Biochemist: The target is CpcD, from Cyanophyceae. Each antibody chain is numbered straight through from its own first residue.

Target sequence: MISSFQATDAKSEVIHPLEHPAPEIQPHQETVRITVTSSPEGVKAVIHDLHSRRFAEANDWCPPVPTGKVGEVMTVLMKRVWID

Starting heavy and light chains, the first parent sequence: VH: EVKLHQSGAELVNPGASVKISCKAPGYLSLSPYFEWVKQRPGHGLEWIGEIRTDKGTTNYNEKFKDKATFTADTSSNTAYMQLSSLTSDDSAVYYCAKGIKEYWGQGTTVTVSS VL: DIELTQSPSSMYASLGERVTITCKASQDIDNELNWFQQKPGKSPKTLIYHADELADGVPSRFSGSGSGQDYSLIISSLEFEDMGIYYCLQMDDKPFTFGGGTKLELK

This is the structural model for those sequences.
């Protein structure tokens, strides 16, 4: 099961005409923030499933914190991913 | 067919060391794990251990703890396995795999001369 | 260490035949079982992961089943290209361990 990904790419940024973006796309790494928001049981289930898929370890996630809604917690993982 | 790329075959003297490389295209898997596997005729497949390249942490099969050393270069998405104090028992084909579920290298044959 | 016992160690089968290969673990491995095919001179190729999830690009005649300690790889209708050696692997507890292999040959 794939978790939602949030990218912070700024598509509307002004590009300087004289610098020509690199004509070839090279693979590079970016840091992605992944959040899971659910009941404590739901967060645990997602973390367990991602562990079994060799995606991340349970300790890679911050300790879950309450969101302010009754019965709801959230956690975060910072993960480096390759972008082509 | 997409594969991990391993360094070439090695013919070495007893007591020497060898270092095998394994390079993966970064876009193939979100798993940070590289797995190492040994295959000898008559002994099947043996898991040597793993390295997670994002943190550099390693897990070794106790059987290979004094034989194998894992390192990695995260910027090139390359894992390395050094085999030390080689004997004839170390002659084998060595595979790397990404997450051991998805992609395998082509194998690196190590032959320890008698 | 978790021991995996594959059965049979070798077998002959005819084209079109249904083939079943089994893998028994010495303890419950919670469906953390993968299946691989290895053809002569080639590296292993993943067929099934998590007991029953078919890997990308693997023909649908392959399937996996089982739970707990008992797992099976099934080829619904054998084709010539399916000859080779099949291995199971558990990834529930370290060290990860392979079964002894099953050599599948055409009758």
């Amino acid at each position: 099961m794939i978790s939602s990904f949030q990218a912070t790419d700024a598509k509307s940024e002004v590009i300087h005409p004289l610098e020509h973006p690199a004509p070839e796309i090279q693979p590079h790494q970016e840091t992605v923030r992944i959040t899971v928001t659910s009941s404590p049981e739901g967060v645990k289930a997602v973390i367990h499933d991602l562990h079994s898929r060799r995606f991340a370890e349970a300790n890679d996630w911050c300790p879950p914190v309450p969101t302010g809604k009754v019965g709801e917690v959230m956690t975060v993982l910072m993960k480096r991913v390759w972008i082509d | 067919e997409v594969k991990l790329h391993q360094s070439g075959a090695e013919l070495v003297n007893p007591g020497a060391s060898v270092k095998i490389s394994c390079k993966a295209p970064g876009y193939l898997s979100l798993s940070p794990y590289f797995e190492w596997v040994k295959q000898r005729p008559g002994h099947g497949l043996e898991w040597i251990g793993e390295i997670r390249t994002d943190k550099g942490t390693t897990n070794y099969n106790e059987k290979f703890k004094d034989k194998a050393t894992f390192t990695a270069d995260t910027s090139s998405n390359t894992a390395y396995m050094q085999l030390s104090s080689l004997t004839s028992d170390d002659s084998a084909v060595y595979y790397c795999a990404k997450g051991i579920k998805e992609y395998w290298g082509q194998g690196t044959t190590v032959t320890v001369s008698s | 260490d978790i021991e995996l016992t594959q059965s049979p160690s070798s077998m002959y089968a005819s084209l079109g035949e249904r083939v079943t290969i089994t893998c028994k673990a010495s303890q419950d491995i919670d469906n953390e079982l993968n299946w691989f095919q290895q053809k002569p001179g080639k590296s292993p190729k993943t067929l099934i992961y998590h007991a029953d999830e078919l890997a990308d690009g693997v023909p649908s005649r392959f399937s996996g089943s089982g739970s707990g300690q008992d797992y099976s790889l099934i080829i619904s209708s054998l084709e010539f290209e399916d000859m080779g050696i099949y291995y199971c692997l558990q990834m529930d507890d370290k060290p990860f361990t392979f079964g002894g292999g099953t050599k599948l040959e055409l009758k």

All structures and binding outcomes discussed here are computed by a prediction model, not measured. The first step changes light phenylalanine 96 to tryptophan, in CDR-L3. What does the larger ring do?

Structural biologist: Predicted binding is unchanged, so the parent sequence keeps Phe96. That phenylalanine lies against target Arg54, while the tryptophan makes only slight contact with it. Losing this contact costs nothing in the prediction, so it probably contributes little here.

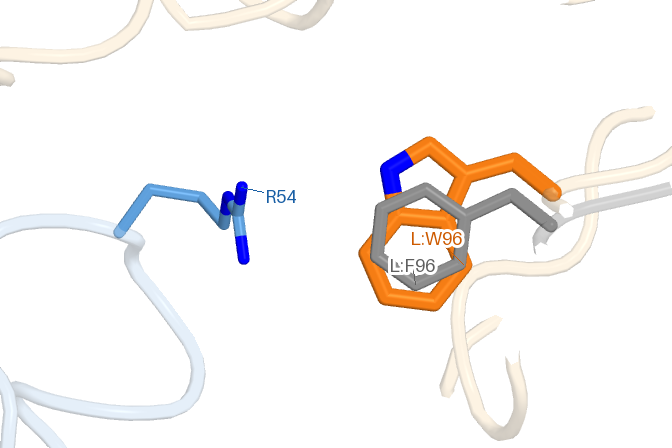
Close-up of light phenylalanine 96 to tryptophan, with the old side chain in gray, the new one in orange and target Arg54 in blue. Here and below, any dashes link polar atoms that lie close in one sampled model; the text goes by what most predictions agree on, which may be fewer bonds.

Biochemist: Next is heavy tyrosine 27 to phenylalanine, in CDR-H1. The edit removes a hydroxyl and keeps the ring. Does the hydroxyl matter?

Structural biologist: Apparently not: the predicted effect is neutral, and Tyr27 stays. Either side chain only grazes target Trp82 and Asp84. The two are close in size and both aromatic, which probably explains the matching outcomes.

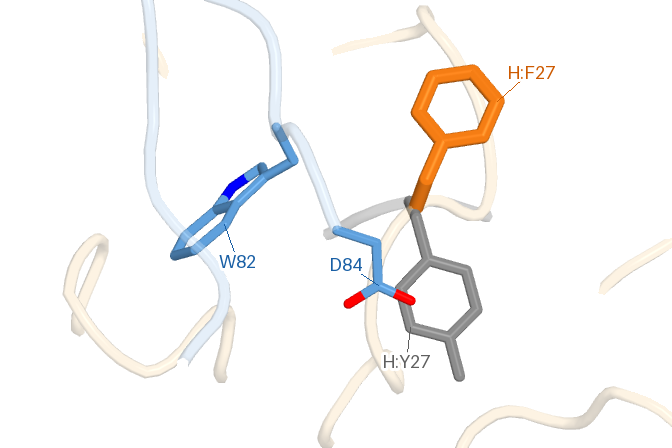
Close-up of heavy tyrosine 27 to phenylalanine, with target Trp82 and Asp84.

Biochemist: The third step goes to CDR-L1, with light aspartate 30 to proline. It trades a negative charge for a rigid, uncharged residue. What follows?

Structural biologist: No change in affinity is expected, and Asp30 is retained. The aspartate has only a marginal contact with target His48, and the proline has no lasting contact with the target at all. The position seems to sit at the margin of the interface, with little to lose.

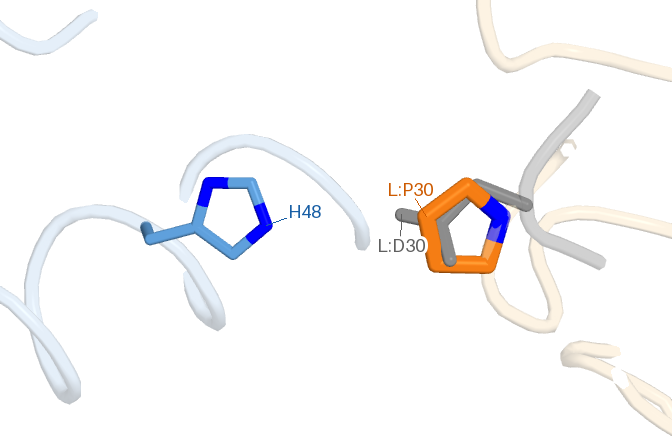
Close-up of light aspartate 30 to proline, with target His48.

Biochemist: Now two edits together: heavy lysine 101 to glutamine in CDR-H3, and light glutamate 53 to tryptophan in CDR-L2. One removes a positive charge, the other a negative one. Where does that leave the design?

Structural biologist: Level with the parent sequence, which therefore keeps both original residues. Lys101 hydrogen-bonds to the backbone of target Ser52 and lies against target Arg53; Gln101 keeps the hydrogen bond but loses the Arg53 contact. Glu53 forms a salt bridge with target Arg53, which Trp53 replaces with contacts to target Asp49, Ser52 and Arg53.

Nearby, light Glu32 and Tyr49 gain hydrogen bonds to target Ser52 and Arg53, while light His50 loses its contacts with the same two residues. The gains and losses plausibly cancel, though the pair cannot show what either edit does alone.

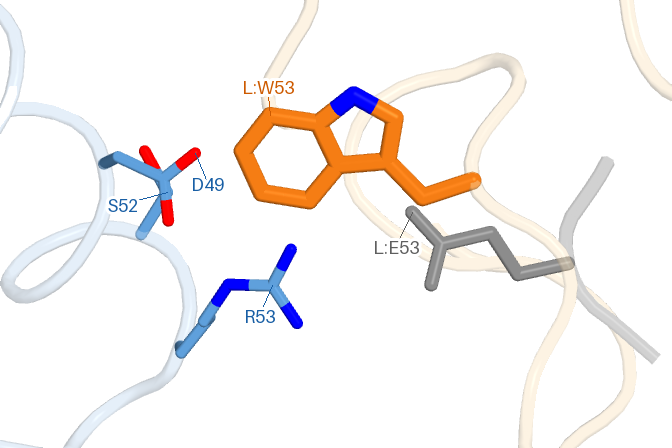
Close-up of light glutamate 53 to tryptophan, with target Asp49, Ser52 and Arg53.

Biochemist: Another pair, both in CDR-H1: heavy leucine 30 to methionine and heavy glutamate 35 to aspartate. Both are conservative. Is either noticeable?

Structural biologist: Together they are: predicted binding is stronger, and both edits enter the parent sequence. Met30 keeps the leucine's contacts with target Phe55 and Val81. The hydrogen bond to target Lys79 also survives, as it comes from residue 30's backbone rather than its side chain. Asp35 keeps the salt bridge with target Arg54, having the same charge on a shorter side chain.

The one listed gain is elsewhere, where heavy Tyr27 now rests against target Asp84. That may help, but the contacts do not say which edit deserves the credit.

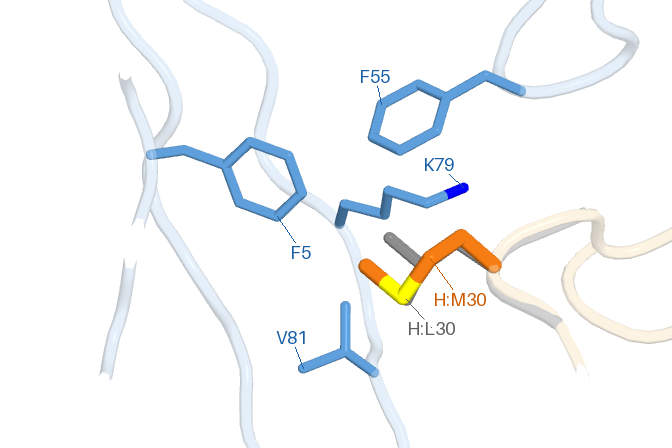
Close-up of heavy leucine 30 to methionine, with target Phe5, Phe55, Lys79 and Val81.

Biochemist: From that new parent sequence, heavy tyrosine 33 in CDR-H1 becomes phenylalanine, and heavy glutamate 50 in CDR-H2 becomes serine. The tyrosine hydrogen-bonds to target Glu57, and the glutamate forms a salt bridge with target Arg54. Can the design do without both?

Structural biologist: It can, with a further predicted gain, and both edits are carried forward. Phe33 gives up the hydrogen bond but lies against both target Arg54 and Glu57. Ser50 has only a faint contact with Arg54.

Heavy Asp35 still pairs with that arginine, which may be why the second acidic partner is dispensable. Light Lys94 also no longer sits close to Arg54 with its matching positive charge, although light Phe96 loses its contact there. The two edits' shares cannot be separated.

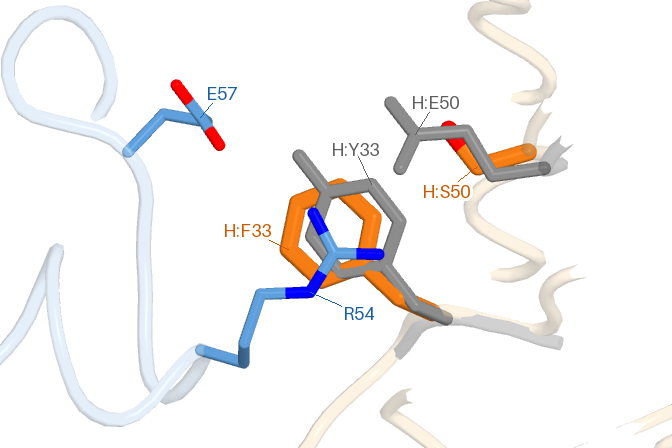
Close-up of heavy tyrosine 33 to phenylalanine and heavy glutamate 50 to serine, with target Arg54 and Glu57.

Biochemist: The next step returns to position 33, with heavy phenylalanine 33 to glutamine, and adds heavy lysine 55 to tyrosine in CDR-H2. Lys55 forms a salt bridge with target Asp60. What does the prediction give?

Structural biologist: A large predicted loss, so Phe33 and Lys55 both stay. The model finds no dependable placement for this variant, so there are no new contacts to read. Glutamine lacks the aromatic ring that lies against Arg54 and Glu57, and tyrosine lacks the charge that pairs with Asp60. Either could be the cause, and this step does not separate them.

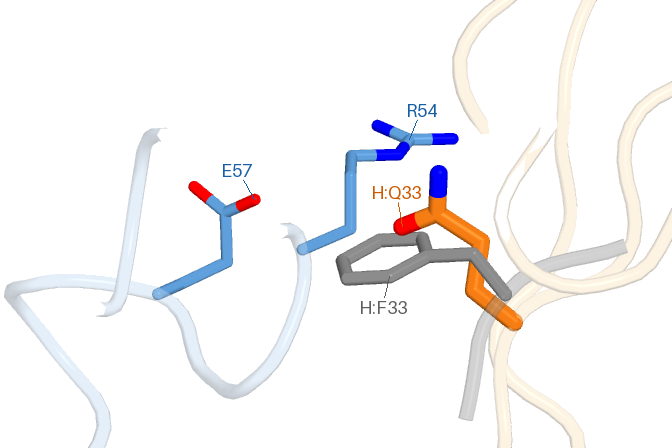
Close-up of heavy phenylalanine 33 to glutamine, with the variant laid onto the earlier design's pose and target Arg54 and Glu57 shown.

Biochemist: Now a single edit, heavy lysine 101 to phenylalanine in CDR-H3. The lysine hydrogen-bonds to the backbone of target Ser52. Is an aromatic ring a fair exchange?

Structural biologist: Yes, the edit is expected to enhance affinity, and Phe101 joins the parent sequence. Curiously, the new ring itself only skims target Arg54. Its neighbours change more: heavy Gly99 gains a hydrogen bond from its backbone to Arg54, and heavy Ile100 now lies against target Arg53 and Arg54.

Those gains outweigh the lost lysine hydrogen bond and another lost between light Glu32 and Ser52. The benefit therefore seems to come mostly through the rest of the loop.

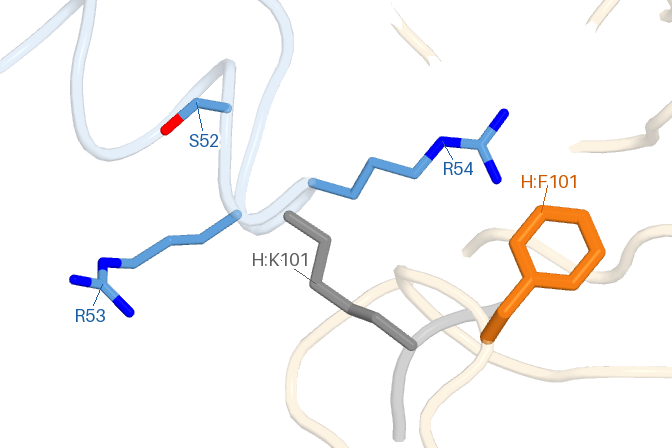
Close-up of heavy lysine 101 to phenylalanine, with target Ser52, Arg53 and Arg54.

Biochemist: Position 33 again, this time alone: heavy phenylalanine 33 to valine. It stays hydrophobic but is smaller and has no ring. Is that enough?

Structural biologist: No, predicted binding is far weaker, and Phe33 remains. Val33 still touches target Arg54 but no longer reaches target Glu57. Heavy Arg52 gains a contact with Glu57, which does not rescue the design. Because this edit stands alone, the loss belongs to it, and the likely reason is the missing size and aromatic surface.

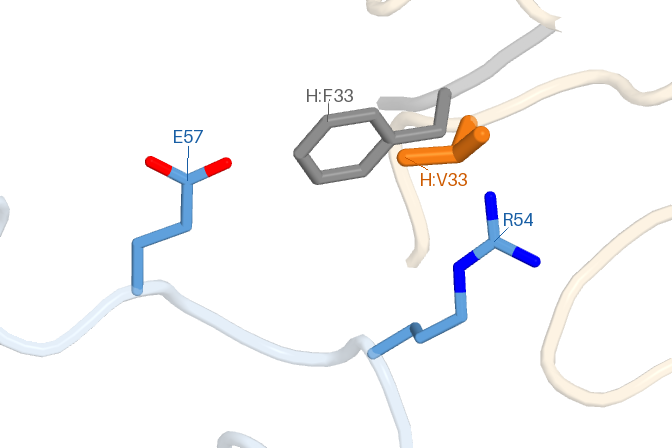
Close-up of heavy phenylalanine 33 to valine, with target Arg54 and Glu57.

Biochemist: Heavy glycine 99 to leucine comes next, in CDR-H3. Glycine has no side chain, and here its backbone hydrogen-bonds to target Arg54. Is there room for leucine?

Structural biologist: The prediction suggests not: the loss is large, and Gly99 is kept. The backbone hydrogen bond disappears, and Leu99 offers only glancing contact with target Arg53 and Arg54. Heavy Ser31 and light Phe96 also lose their contacts with Arg54. Leucine's bulk probably disturbs how the surrounding residues meet that arginine.

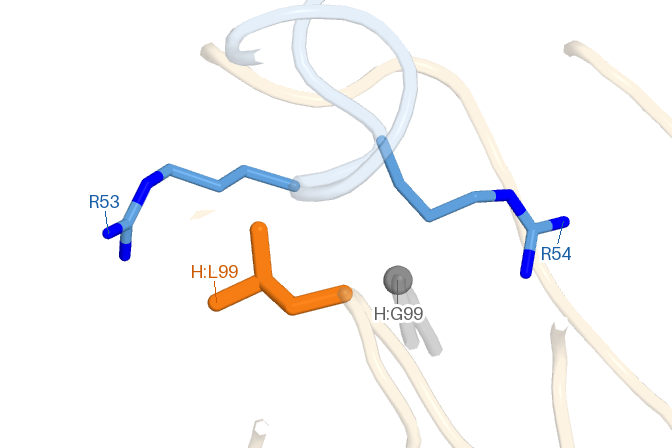
Close-up of heavy glycine 99 to leucine, with target Arg53 and Arg54.

Biochemist: A pair follows: heavy proline 32 to asparagine in CDR-H1, and heavy arginine 52 to lysine in CDR-H2. Arg52 forms salt bridges with target Glu57 and Asp60. Does lysine serve as well?

Structural biologist: Predicted binding is weaker, so both originals stay, yet Lys52 keeps both salt bridges and also lies against Glu57. Pro32 has light contact with target Arg54, Phe55 and Lys79, and Asn32 loses the touch on Phe55. That is a small difference, and the contacts do not really explain the result or assign it to one edit.

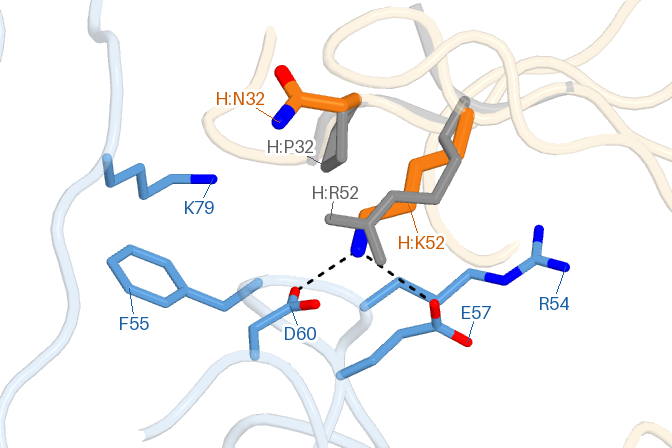
Close-up of heavy arginine 52 to lysine and heavy proline 32 to asparagine, with target Arg54, Phe55, Glu57, Asp60 and Lys79.

Biochemist: On the light chain, glutamate 32 to glutamine in CDR-L1 removes a charge and changes little else. Does the interface register it?

Structural biologist: Hardly: no change is predicted, and Glu32 stays. Both side chains make the same slight contact with target Ser52. Serine is uncharged, so a negative charge probably has little to gain there.

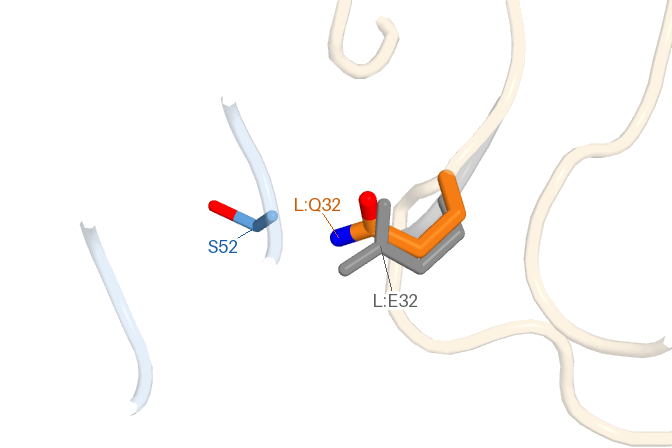
Close-up of light glutamate 32 to glutamine, with target Ser52.

Biochemist: Light lysine 94 to proline, in CDR-L3, is another single edit. In the current parent sequence, Lys94 has no stable contact with the target. Is it free to change?

Structural biologist: Not to proline: the edit is expected to reduce affinity severely, and Lys94 is retained. Neither residue has a steady target contact, so lost contacts at this position cannot explain the result. What does change is the pose of the whole binder, which shifts. A residue can matter without touching the target, though the reason is not visible here.

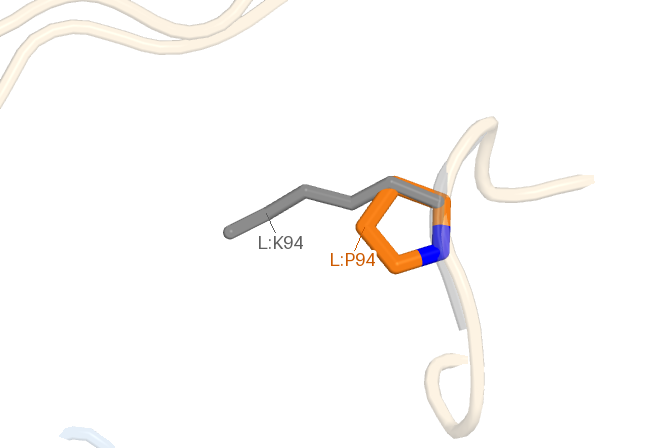
Close-up of light lysine 94 to proline, with the old binder laid onto the new pose and no target residue near enough to be drawn.

Biochemist: Two edits in CDR-H1 now: heavy proline 32 to threonine and heavy aspartate 35 to lysine. The second reverses a charge that pairs with target Arg54. How does that fare?

Structural biologist: Predicted binding drops sharply, and Pro32 and Asp35 both stay. No reliable arrangement emerges for the variant, so its contacts cannot be compared. Placing lysine where aspartate met Arg54 would swap attraction for repulsion, a likely contributor. The proline edit may also play a part.

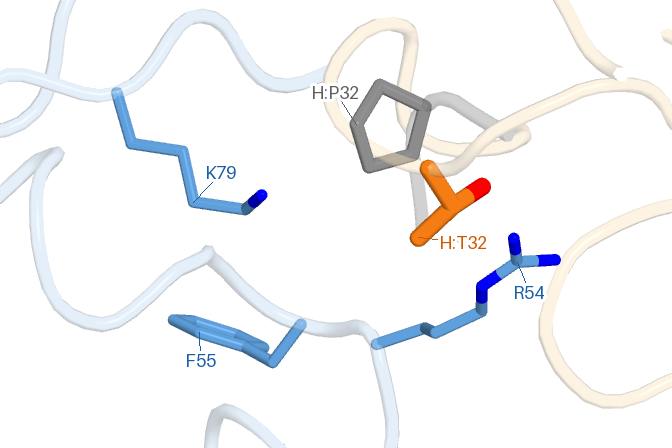
Close-up of heavy proline 32 to threonine, with the variant laid onto the earlier design's pose and target Arg54, Phe55 and Lys79 shown.

Biochemist: Position 32 changes once more, heavy proline 32 to glycine, along with heavy glycine 99 to valine in CDR-H3. What is the outcome?

Structural biologist: Another large predicted loss, with neither edit kept. Again the model does not settle on a trustworthy pose. Leucine alone at position 99 was also strongly unfavourable, so added bulk there is a reasonable suspect. The share due to Gly32 remains unknown.

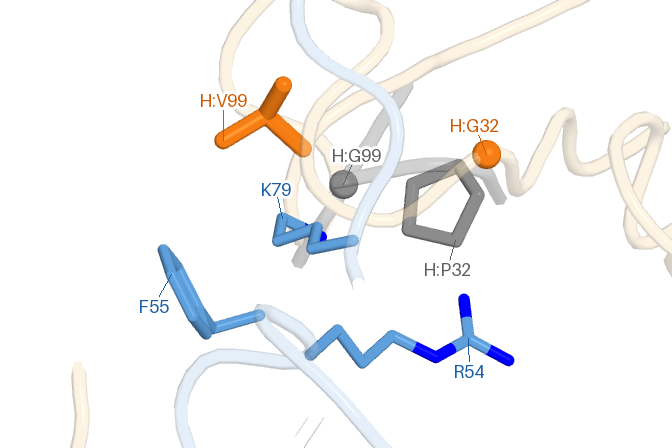
Close-up of heavy glycine 99 to valine and heavy proline 32 to glycine, with the variant laid onto the earlier design's pose and target Arg54, Phe55 and Lys79 shown.

Biochemist: Back in CDR-H1, heavy tyrosine 27 becomes lysine and heavy serine 31 becomes alanine. Lysine could suit target Asp84, while alanine loses a hydroxyl. Which consideration prevails?

Structural biologist: The net predicted effect is negative, so Tyr27 and Ser31 stay. Lys27 still rests against Asp84, as the tyrosine does. Ala31 still touches target Arg54 but loses the serine side chain's hydrogen bond to that residue's backbone. This is the only listed loss, so it is the likelier cause, though the edits were not tried separately.

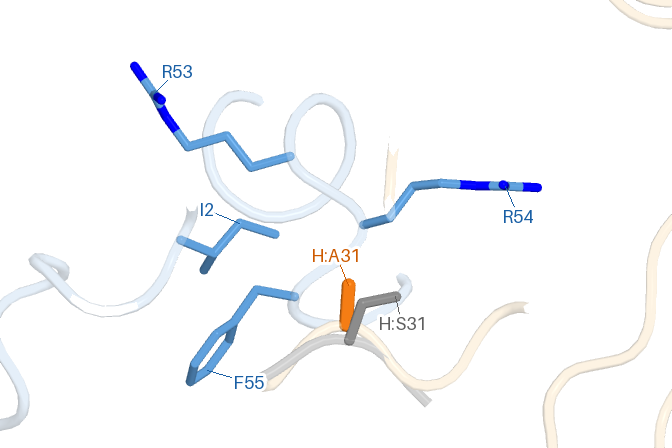
Close-up of heavy serine 31 to alanine, with target Ile2, Arg53, Arg54 and Phe55.

Biochemist: Then heavy arginine 52 to glycine in CDR-H2, together with light aspartate 30 to proline in CDR-L1. Can the design spare that arginine?

Structural biologist: It seems not, as predicted binding is far weaker and both originals are kept. Gly52 has no lasting contact with the target, so the salt bridges to Glu57 and Asp60 are gone. The light-chain edit made no difference when tried alone on the starting design, which points to the lost arginine as the main cause.

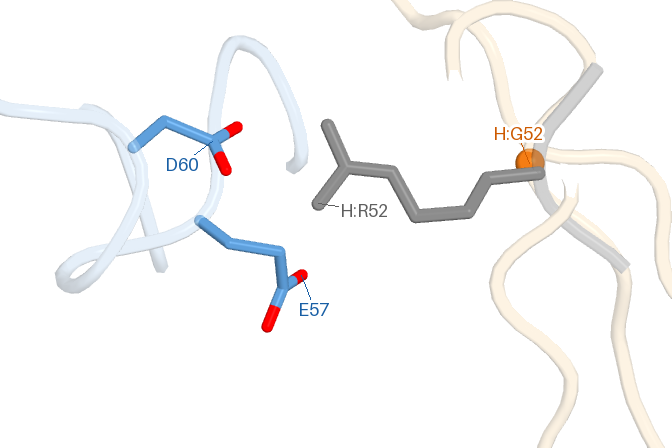
Close-up of heavy arginine 52 to glycine, with target Glu57 and Asp60.

Biochemist: That was the last step. Which design is the overall best?

Structural biologist: The parent sequence as it stood after heavy lysine 101 to phenylalanine. It carries five heavy-chain edits: Met30, Phe33, Asp35, Ser50 and Phe101. The light chain is unchanged, and predicted binding is far stronger than for the starting design.

Final heavy and light chains: VH: EVKLHQSGAELVNPGASVKISCKAPGYLSMSPFFDWVKQRPGHGLEWIGSIRTDKGTTNYNEKFKDKATFTADTSSNTAYMQLSSLTSDDSAVYYCAKGIFEYWGQGTTVTVSS VL: DIELTQSPSSMYASLGERVTITCKASQDIDNELNWFQQKPGKSPKTLIYHADELADGVPSRFSGSGSGQDYSLIISSLEFEDMGIYYCLQMDDKPFTFGGGTKLELK

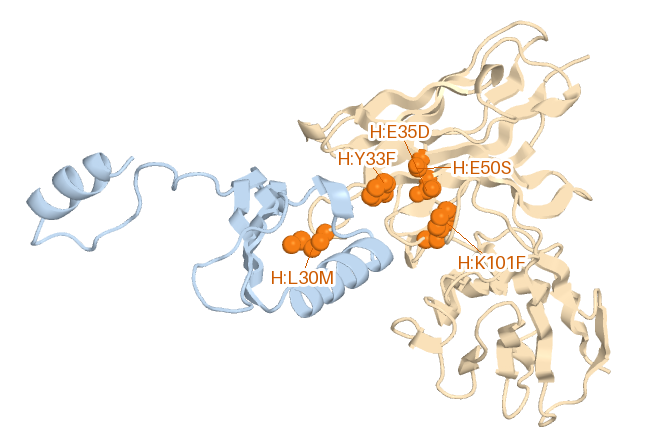
The whole final complex, with the target in pale blue, the binder in pale orange and the side chains that differ from the start as orange spheres.

Biochemist: What, then, does this target want from a binder?

Structural biologist: The predictions favor a heavy chain built around target Arg54 and its acidic neighbours. Position 33 needs a large aromatic side chain: tyrosine and phenylalanine both serve, whereas valine alone fails badly. At 35, a short acidic residue suits Arg54, and reversing its charge looks risky. At 52, a positive charge should face Glu57 and Asp60. Arginine is the safest choice, since lysine was tried only in a weaker pair. Lys55 also pairs with Asp60, but its one replacement came with a harmful edit at 33.

In CDR-H3, keep glycine at 99, where bulk is unfavourable, and phenylalanine at 101. In CDR-H1, a flexible hydrophobic residue at 30 fits against Phe55 and Val81, and serine at 31 is worth keeping for its hydrogen bond. Proline 32 is best left alone, although its replacements were never tested singly.

The light chain offers more freedom at 30, 32 and 96, where the single edits tried were neutral. Avoid proline at 94, even though that residue makes no steady contact. The broader lesson is to judge an edit by the whole predicted interface: losing a salt bridge at 50 accompanied a gain, while a residue away from the target proved sensitive.